Scientist: How does a nanobody grip helices where exposed hydrophobic side chains lie among carboxylates? That is the problem posed by this HPt domain-containing protein from Paracoccaceae.

Target: MGNPREAPVIDRERLQELRHEIGEEDFAEVVTMFLDEMRASLQDLRNTPAMAGQDALHGLRGSALNLGFTDFADACTKAEHRAAAGQPVDVVYLDWLFSESVSSVRTDLPATVA

Starting nanobody: QVQLVESGGGLVQAGGSLRLSCAASGSISSILLMGWYRQAPGKERELVAAILSRSGFTYYADSVKGRFTISRDNAKNTVYLQMNSLKPEDTAVYYCAARLRGRRPYYWGQGTQVTVSS

The two are predicted to dock like this:
């Protein structure tokens, strides 16, 4: 058995706050928009990891914070620092952490959110 | 069909302020959100701020929080971006955007230039 991994830190109060601020009627579609934007940005990083720009990582961080994906946002910040220093971005890790973050909040999201 | 017309761009010194306006017309009842993106030379277009039509919820890019304020006037179907404490790195073409409900593509305005001189 490998090293145990901690579940990603999620700001669940932020997610509930977002739900209240947006309203039930639009919440599912707005969350879907943030997730789709994050998936698109992760795809861009996969396609050009040596050229991963600060813009993609910055956008990922912003969307993550709106959803309360605190650990993912922190990982995006660290990846921005690596990219600024000319170091490769670990896109495989970011993909994994994104998936774990979504899984961690699945029951907090409307069923229509993929 | 939604048409978006931006105005309010221009040249301003660092530390100054500008207010952008974006008037929406056409099939506006199905708009989920309106907002601004910006694109500086050699950079990707990035989201600056957005406001949801129904709830009034606002979202800001981290780089503009505390300096920029998005607001709307529902009677005029217009959104505004008040930009304070402007920095040279805010120099970009600012595009108004609208997203319709149902996961449809964004509608875009023509863009308005904002130039912040040091």
């Amino acid at each position: 058995m490998g090293n145990p991994r901690e579940a990603p830190v999620i700001d669940r109060e932020r997610l509930q706050e977002l739900r209240h601020e947006i309203g039930e009627e639009d919440f599912a579609e707005v969350v879907t928009m943030f997730l789709d934007e994050m998936r698109a940005s992760l795809q861009d990083l996969r396609n050009t990891p040596a050229m991963a720009g600060q813009d993609a990582l910055h956008g990922l961080r912003g969307s993550a914070l709106n959803l309360g994906f605190t650990d993912f946002a922190d990982a995006c910040t660290k990846a921005e620092h690596r990219a600024a220093a000319g170091q490769p971005v670990d896109v495989v890790y970011l993909d994994w952490l994104f998936s774990e973050s979504v899984s961690s909040v699945r029951t907090d999201l409307p069923a229509t959110v993929a | 069909q939604v048409q978006l017309v931006e105005s309010g761009g221009g040249l301003v010194q660092a530390g100054g302020s500008l207010r952008l306006s974006c008037a929406a017309s056409g099939s506006i009842s199905s708009i989920l959100l309106m907002g601004w993106y910006r694109q500086a030379p050699g950079k990707e277009r990035e989201l600056v701020a957005a406001i949801l039509s129904r709830s009034g919820f606002t979202y800001y890019a981290d780089s503009v929080k505390g300096r920029f304020t998005i607001s709307r006037d529902n009677a005029k179907n217009t959104v505004y971006l008040q930009m304070n404490s402007l920095k040279p790195e805010d120099t970009a073409v600012y595009y108004c955007a609208a997203r319709l409900r149902g996961r449809r593509p964004y509608y875009w305005g023509q863009g308005t230039q904002v130039t912040v001189s040091s």

Colleague: It has to cover the greasy surface without leaving buried charges unpaired. All structures and binding outcomes here are model predictions, not measurements. Numbering runs sequentially along each chain, without an antibody scheme. Replaced residues are the binder's, and the partners they touch are the target's.

Scientist: The first candidate changes Arg54 to Ala in CDR2 and Arg101 to Lys in CDR3. Both arginines pair with Asp26, and Arg54 also with Glu25.

Colleague: Computed binding goes down sharply, and the model cannot place the nanobody reliably. Losing alanine's predecessor as a charge partner may matter, but lysine's share is unknown.

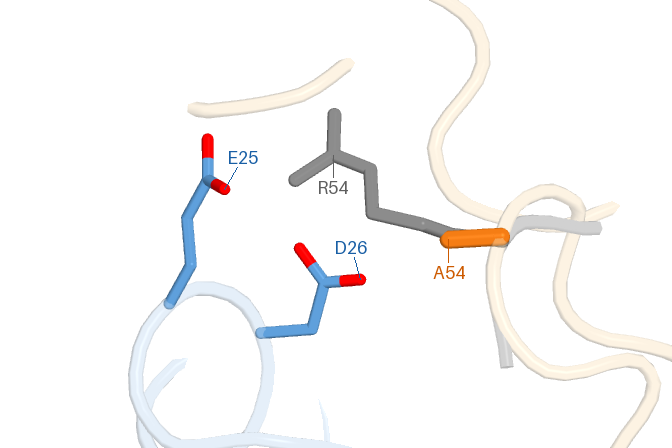
Arg54 to Ala near target Glu25 and Asp26, with the old side chain gray, the new one orange and target residues blue. These views use one predicted model apiece and draw its polar contacts as dashes; the discussion ignores those that don't recur across predictions.

Scientist: What about Leu32 to Met in CDR1, with Phe57 to Leu in CDR2? Leu32 rests against Asp26 and Glu29, Phe57 against Leu18, Glu21 and Ile22.

Colleague: That is expected to reduce affinity greatly. No dependable pose emerges, though both replacements stay hydrophobic, so shape may count.

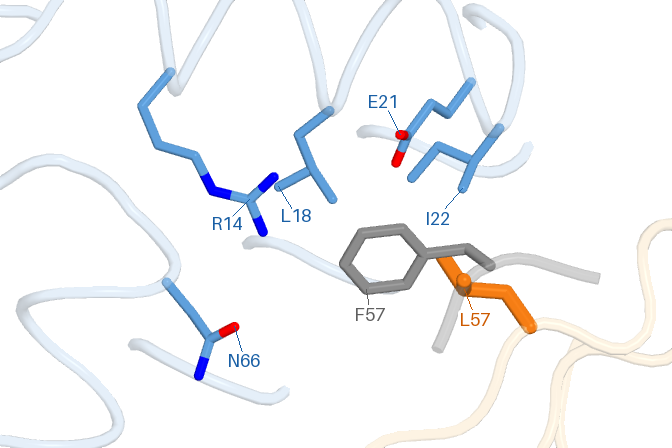
Phe57 to Leu beside target Leu18, Glu21 and Ile22.

Scientist: Ser55 to Asp and Tyr59 to Asn, both in CDR2? The serine touches Ile22, the tyrosine Phe34 and Asn66.

Colleague: Computed binding falls steeply, leaving the placement uncertain. Adding acid near an acidic surface could hurt, as could removing a ring.

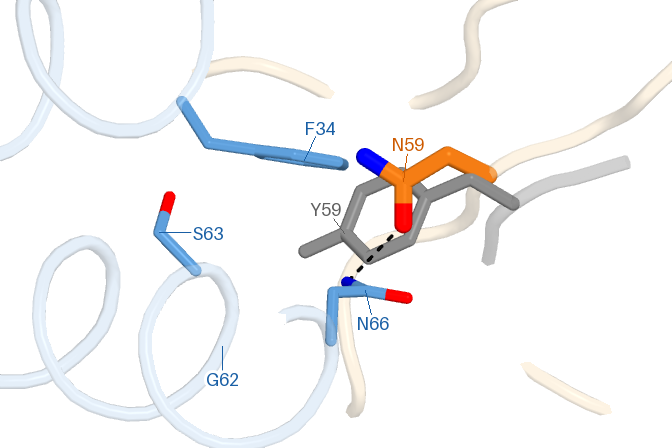
Tyr59 to Asn near target Phe34 and Asn66.

Scientist: Suppose Leu32 to Arg, beside Asp26 and Glu29, accompanies Phe57 to Leu, over Leu18 and Ile22.

Colleague: Predicted affinity is far lower, with no trustworthy arrangement. Any benefit from the added positive charge fails to rescue the pair.

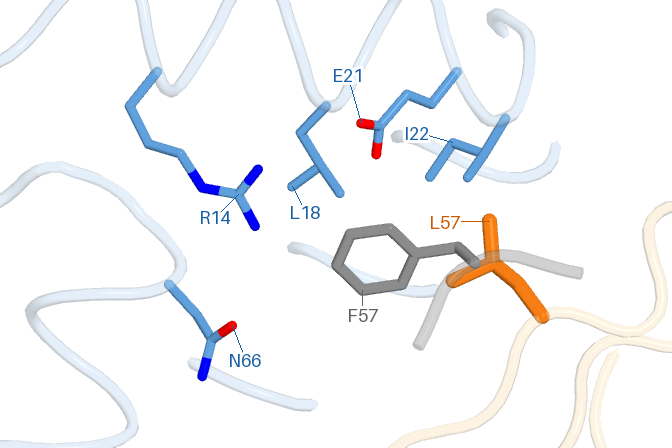
Phe57 to Leu with target Leu18, Glu21 and Ile22.

Scientist: And Arg54 to Gly with Phe57 to Arg, altering the partners of Glu25 and Asp26 and of Leu18 and Ile22?

Colleague: Computed binding goes down heavily, and the docking is unresolved. Plausibly, the charge leaves a place that suits it and arrives at a greasy one.

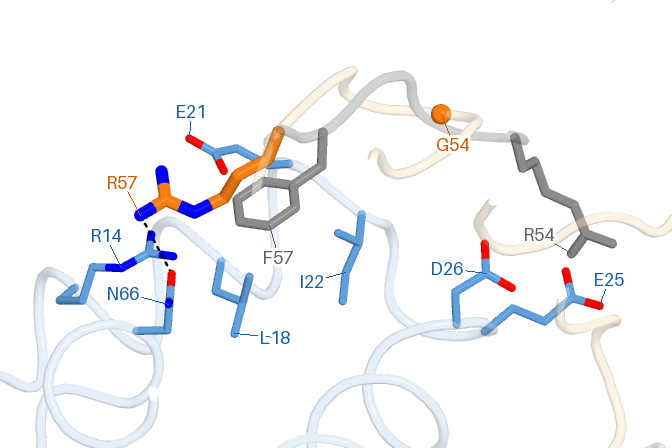
Arg54 to Gly and Phe57 to Arg near target Leu18, Ile22, Glu25 and Asp26.

Scientist: CDR1's Leu33 meets target Met33, and Ser55 meets Ile22. How do Leu33 to Ile and Ser55 to Gly fare?

Colleague: Predicted affinity is about level, so the starting design remains the incumbent. Isoleucine still covers Met33, while glycine has no lasting partner. Binder Phe57 trades Glu21 for Phe34, and binder Leu52 loses Val30. The serine's contact seems dispensable.

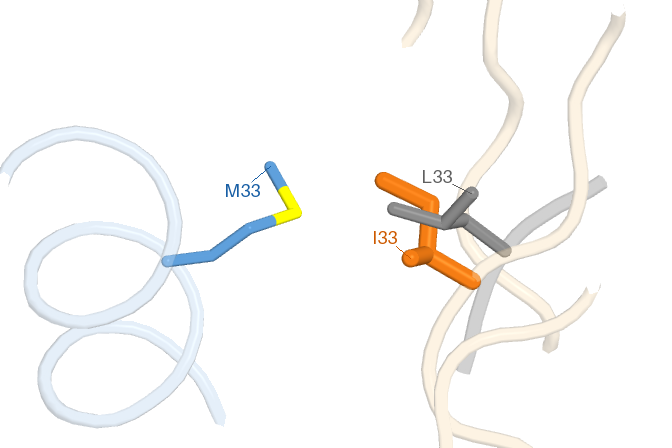
Leu33 to Ile against target Met33.

Scientist: Take Leu52 to Ile alone, in CDR2, where leucine contacts Ile22 and Val30.

Colleague: It is expected to enhance affinity and becomes the incumbent. Isoleucine keeps only Val30, and the binder's framework Glu44 now touches target Asp44. These contacts don't explain the gain.

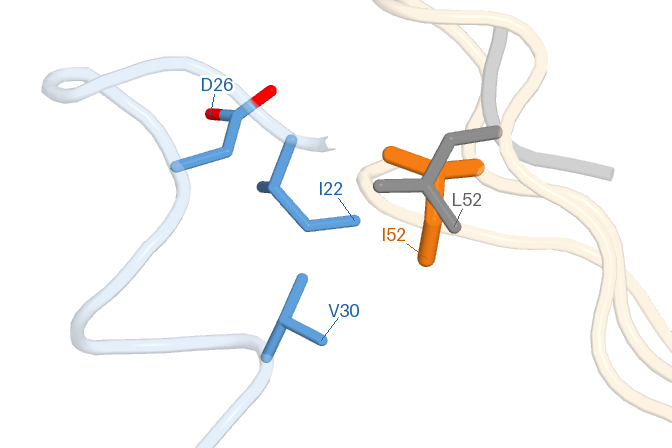
Leu52 to Ile among target Ile22, Asp26 and Val30.

Scientist: On that background, what does Phe57 to Leu do by itself, at Leu18, Glu21 and Ile22?

Colleague: Computed binding drops drastically, and no convincing complex forms. Leucine probably cannot cover the patch as a broad ring does. This replacement could account for both earlier pairs containing it.

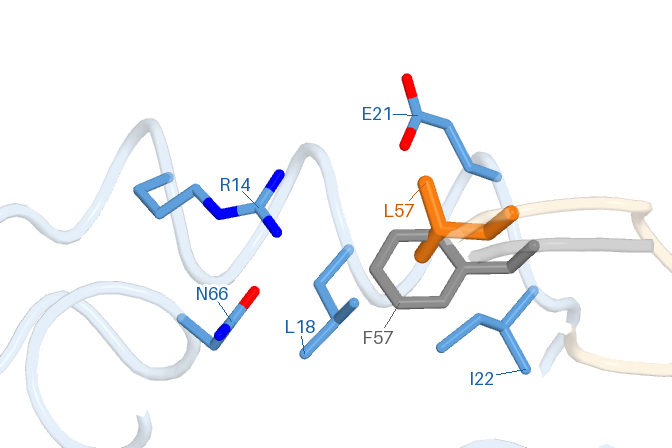
Phe57 to Leu facing target Leu18, Glu21 and Ile22.

Scientist: Next come Leu32 to Lys, by Asp26 and Glu29, and Ser55 to Leu, by Ile22.

Colleague: They are expected to reduce affinity severely. Without a credible pose, I cannot separate lost hydrophobic contact at 32 from crowding at 55.

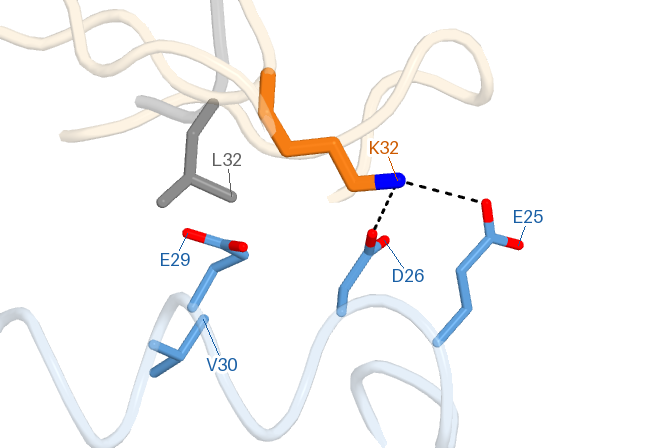
Leu32 to Lys near target Asp26, Glu29 and Val30.

Scientist: Tyr59 to Asp, with Arg99 to Asn in CDR3? In the incumbent, Tyr59 touches Phe34, Gly62 and Asn66, while Arg99 lies against Met33 and pairs with Asp36.

Colleague: Computed binding goes down. Asp59 hydrogen-bonds to Asn66 but leaves Phe34, and Asn99 only grazes Met33. A hydrogen bond apparently cannot repay the lost packing and salt bridge.

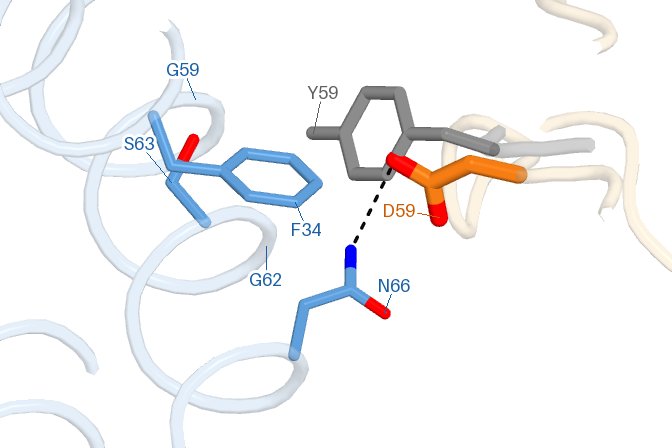
Tyr59 to Asp near target Phe34, Gly62 and Asn66.

Scientist: Consider Arg54 to Ile and Ser55 to Lys, which currently meet Glu25 and Asp26, and Ile22, respectively.

Colleague: Predicted affinity declines greatly. Lys55 hydrogen-bonds to the His20 backbone and lies along Glu21, Ile22 and Gly23, but Ile54 scarcely reaches Asp26. Binder Arg99 also releases Asp36. The lost salt bridges may outweigh the new contacts.

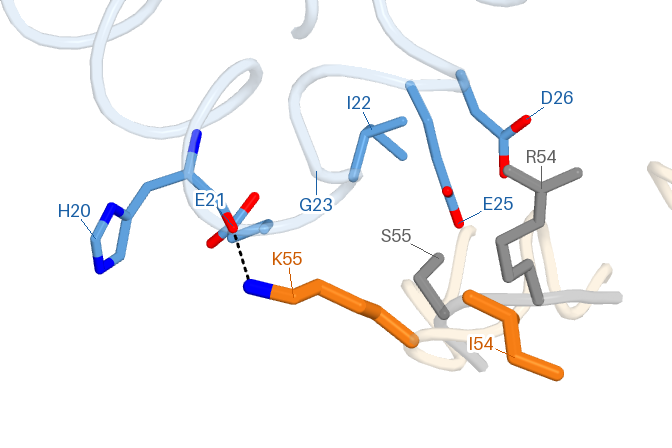
Arg54 to Ile and Ser55 to Lys near target His20, Ile22, Glu25 and Asp26.

Scientist: What of Phe57 to Tyr with Tyr59 to Phe? One ring covers Leu18, Glu21 and Ile22, the other Phe34, Gly62 and Asn66.

Colleague: Computed binding goes up, making this the incumbent. Tyr57 retains those contacts and hydrogen-bonds to Arg14. Phe59 reaches Leu18 and Val30 as well as Phe34 and Asn66. The binder's Glu44 and Glu46 add hydrogen bonds to target Asp55 and His58. A hydroxyl seems useful at the polar rim and less so deeper in, though neither replacement is isolated.

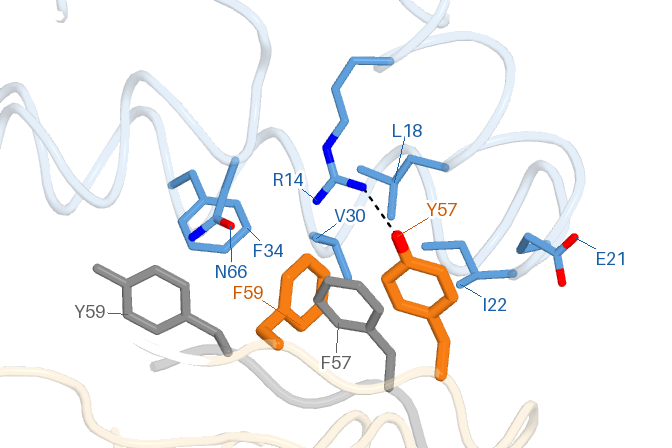
Phe57 to Tyr and Tyr59 to Phe among target Arg14, Leu18, Val30 and Phe34.

Scientist: Now Leu32 to Phe, plus Ser53 to Thr in CDR2. Leu32 touches Asp26, Glu29 and Val30; Ser53 has no regular partner.

Colleague: Predicted affinity is essentially unchanged, and the incumbent stays. Phe32 keeps Glu29 and Val30, while Thr53 remains unengaged. Binder Arg101 gains a salt bridge to Glu25, but those framework hydrogen bonds disappear, perhaps cancelling it.

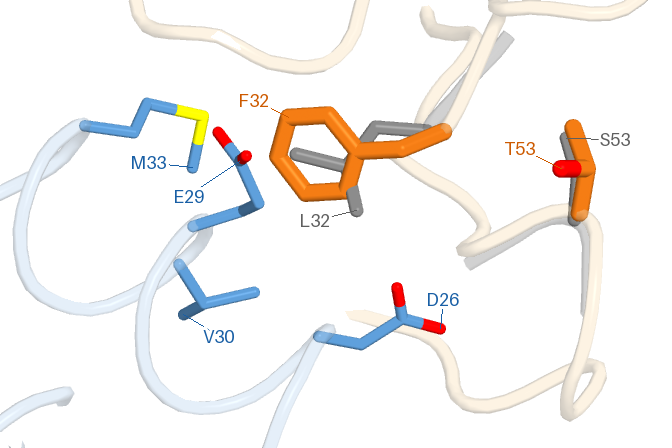
Leu32 to Phe and Ser53 to Thr near target Asp26, Glu29 and Val30.

Scientist: And Leu32 to Phe, at that same spot, with Tyr106 to Pro? This CDR3 tyrosine hydrogen-bonds to Glu37.

Colleague: The pair is expected to enhance affinity and takes over as incumbent. Phe32 again touches Glu29 and Val30, and proline makes no sustained contact. Binder Arg101 gains Glu25, this time with the framework hydrogen bonds intact. Proline might stiffen the loop, but its contribution isn't isolated.

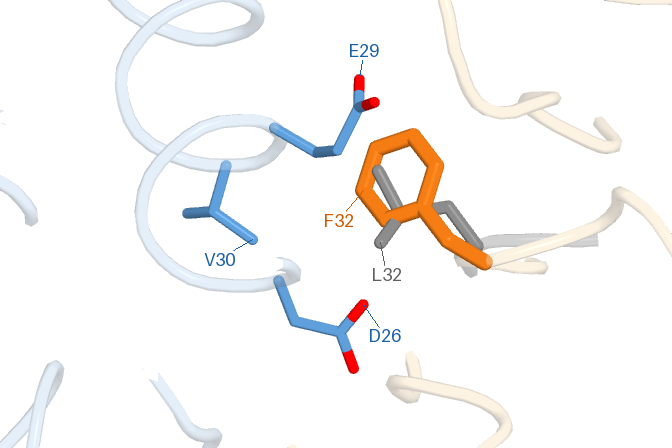
Leu32 to Phe beside target Asp26, Glu29 and Val30.

Scientist: How about Tyr57 to Trp and Arg101 to His? Tyr57 bonds to Arg14 while covering Leu18, Glu21 and Ile22; Arg101 pairs with Glu25 and Asp26 and touches Glu29.

Colleague: Computed binding goes down. Tryptophan adds Phe34 and a hydrogen bond to Glu21, but loses Arg14. Histidine keeps Glu29 and hydrogen-bonds to Asp26; being mostly neutral, it is probably a poor substitute for the salt bridges.

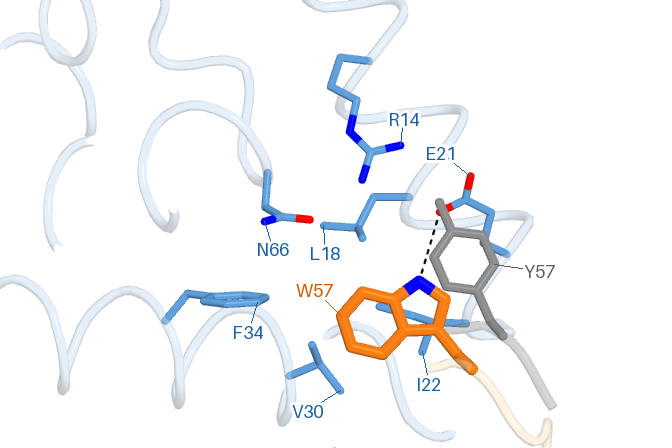
Tyr57 to Trp near target Arg14, Leu18, Glu21 and Phe34.

Scientist: Phe32 to Arg with Arg54 to Leu? The ring sits on Glu29 and Val30, and Arg54 now pairs with Glu25.

Colleague: This is expected to reduce affinity substantially. Arg32 pairs with Asp26 but abandons Val30, Leu54 only brushes Asp26, and binder Arg101 loses Asp26 and Glu29. The relocated arginine may be competing for an acid already served.

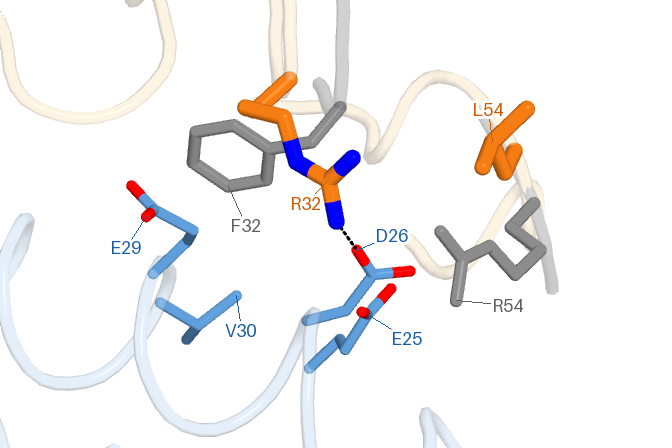
Phe32 to Arg and Arg54 to Leu near target Glu25, Asp26 and Val30.

Scientist: Then Ile52 to Tyr, where isoleucine now touches Asp26, and Arg54 to Lys, opposite Glu25?

Colleague: Computed binding plunges, and the pose is indeterminate. Tyrosine may be too bulky, or lysine may not reproduce arginine's geometry despite keeping its charge.

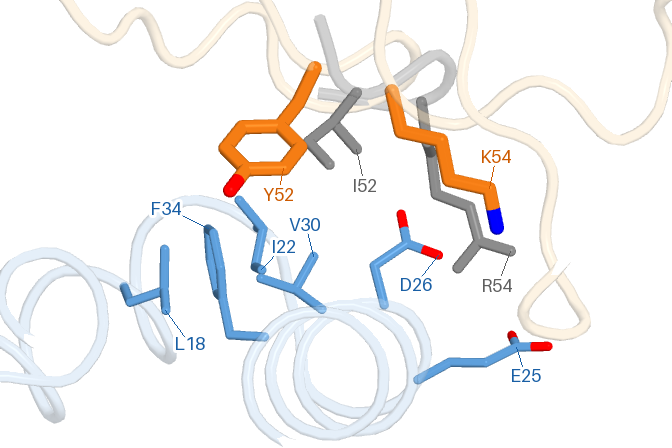
Ile52 to Tyr and Arg54 to Lys near target Ile22, Glu25, Asp26 and Val30.

Scientist: Which design comes out best overall?

Colleague: The one carrying Leu32 to Phe, Leu52 to Ile, Phe57 to Tyr, Tyr59 to Phe and Tyr106 to Pro. Its predicted binding is far better than at the start, with a confidently modelled interface.

Final nanobody: QVQLVESGGGLVQAGGSLRLSCAASGSISSIFLMGWYRQAPGKERELVAAIISRSGYTFYADSVKGRFTISRDNAKNTVYLQMNSLKPEDTAVYYCAARLRGRRPPYWGQGTQVTVSS

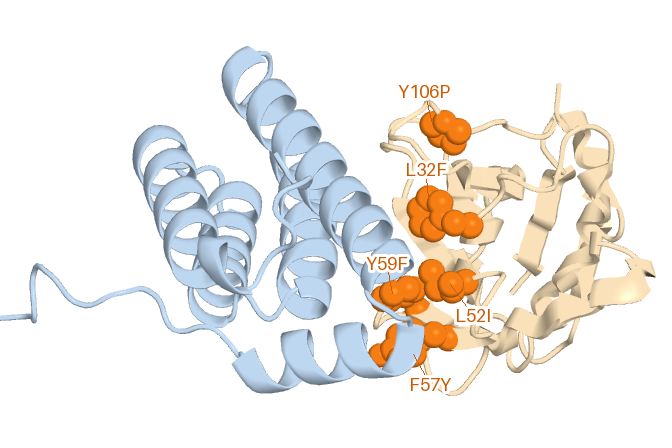
The whole final complex, target pale blue and binder pale orange, with side chains that differ from the start as orange spheres.

Scientist: So what does this target want from a binder?

Colleague: The predictions favor aromatic rings at binder positions 57 and 59 over the target's Leu18, Ile22, Val30 and Phe34, ideally tyrosine at 57 to reach Arg14 and phenylalanine at 59. Around them, they favor isoleucine at 52, hydrophobic residues at 32 and 33, and a small residue at 55.

Binder arginines serve the acidic rim: Arg54 and Arg101 face target Glu25 and Asp26, while Arg99 and Arg103 face Glu37 and Asp36. Framework Lys43 and Asp62 add salt bridges to target Asp55 and Arg61.

The clearest thing to avoid is leucine at 57. The predictions also discourage replacing Arg54 or Arg101, putting positive charge at 32, or shrinking 59 to a polar residue, though those warnings all rest on paired replacements.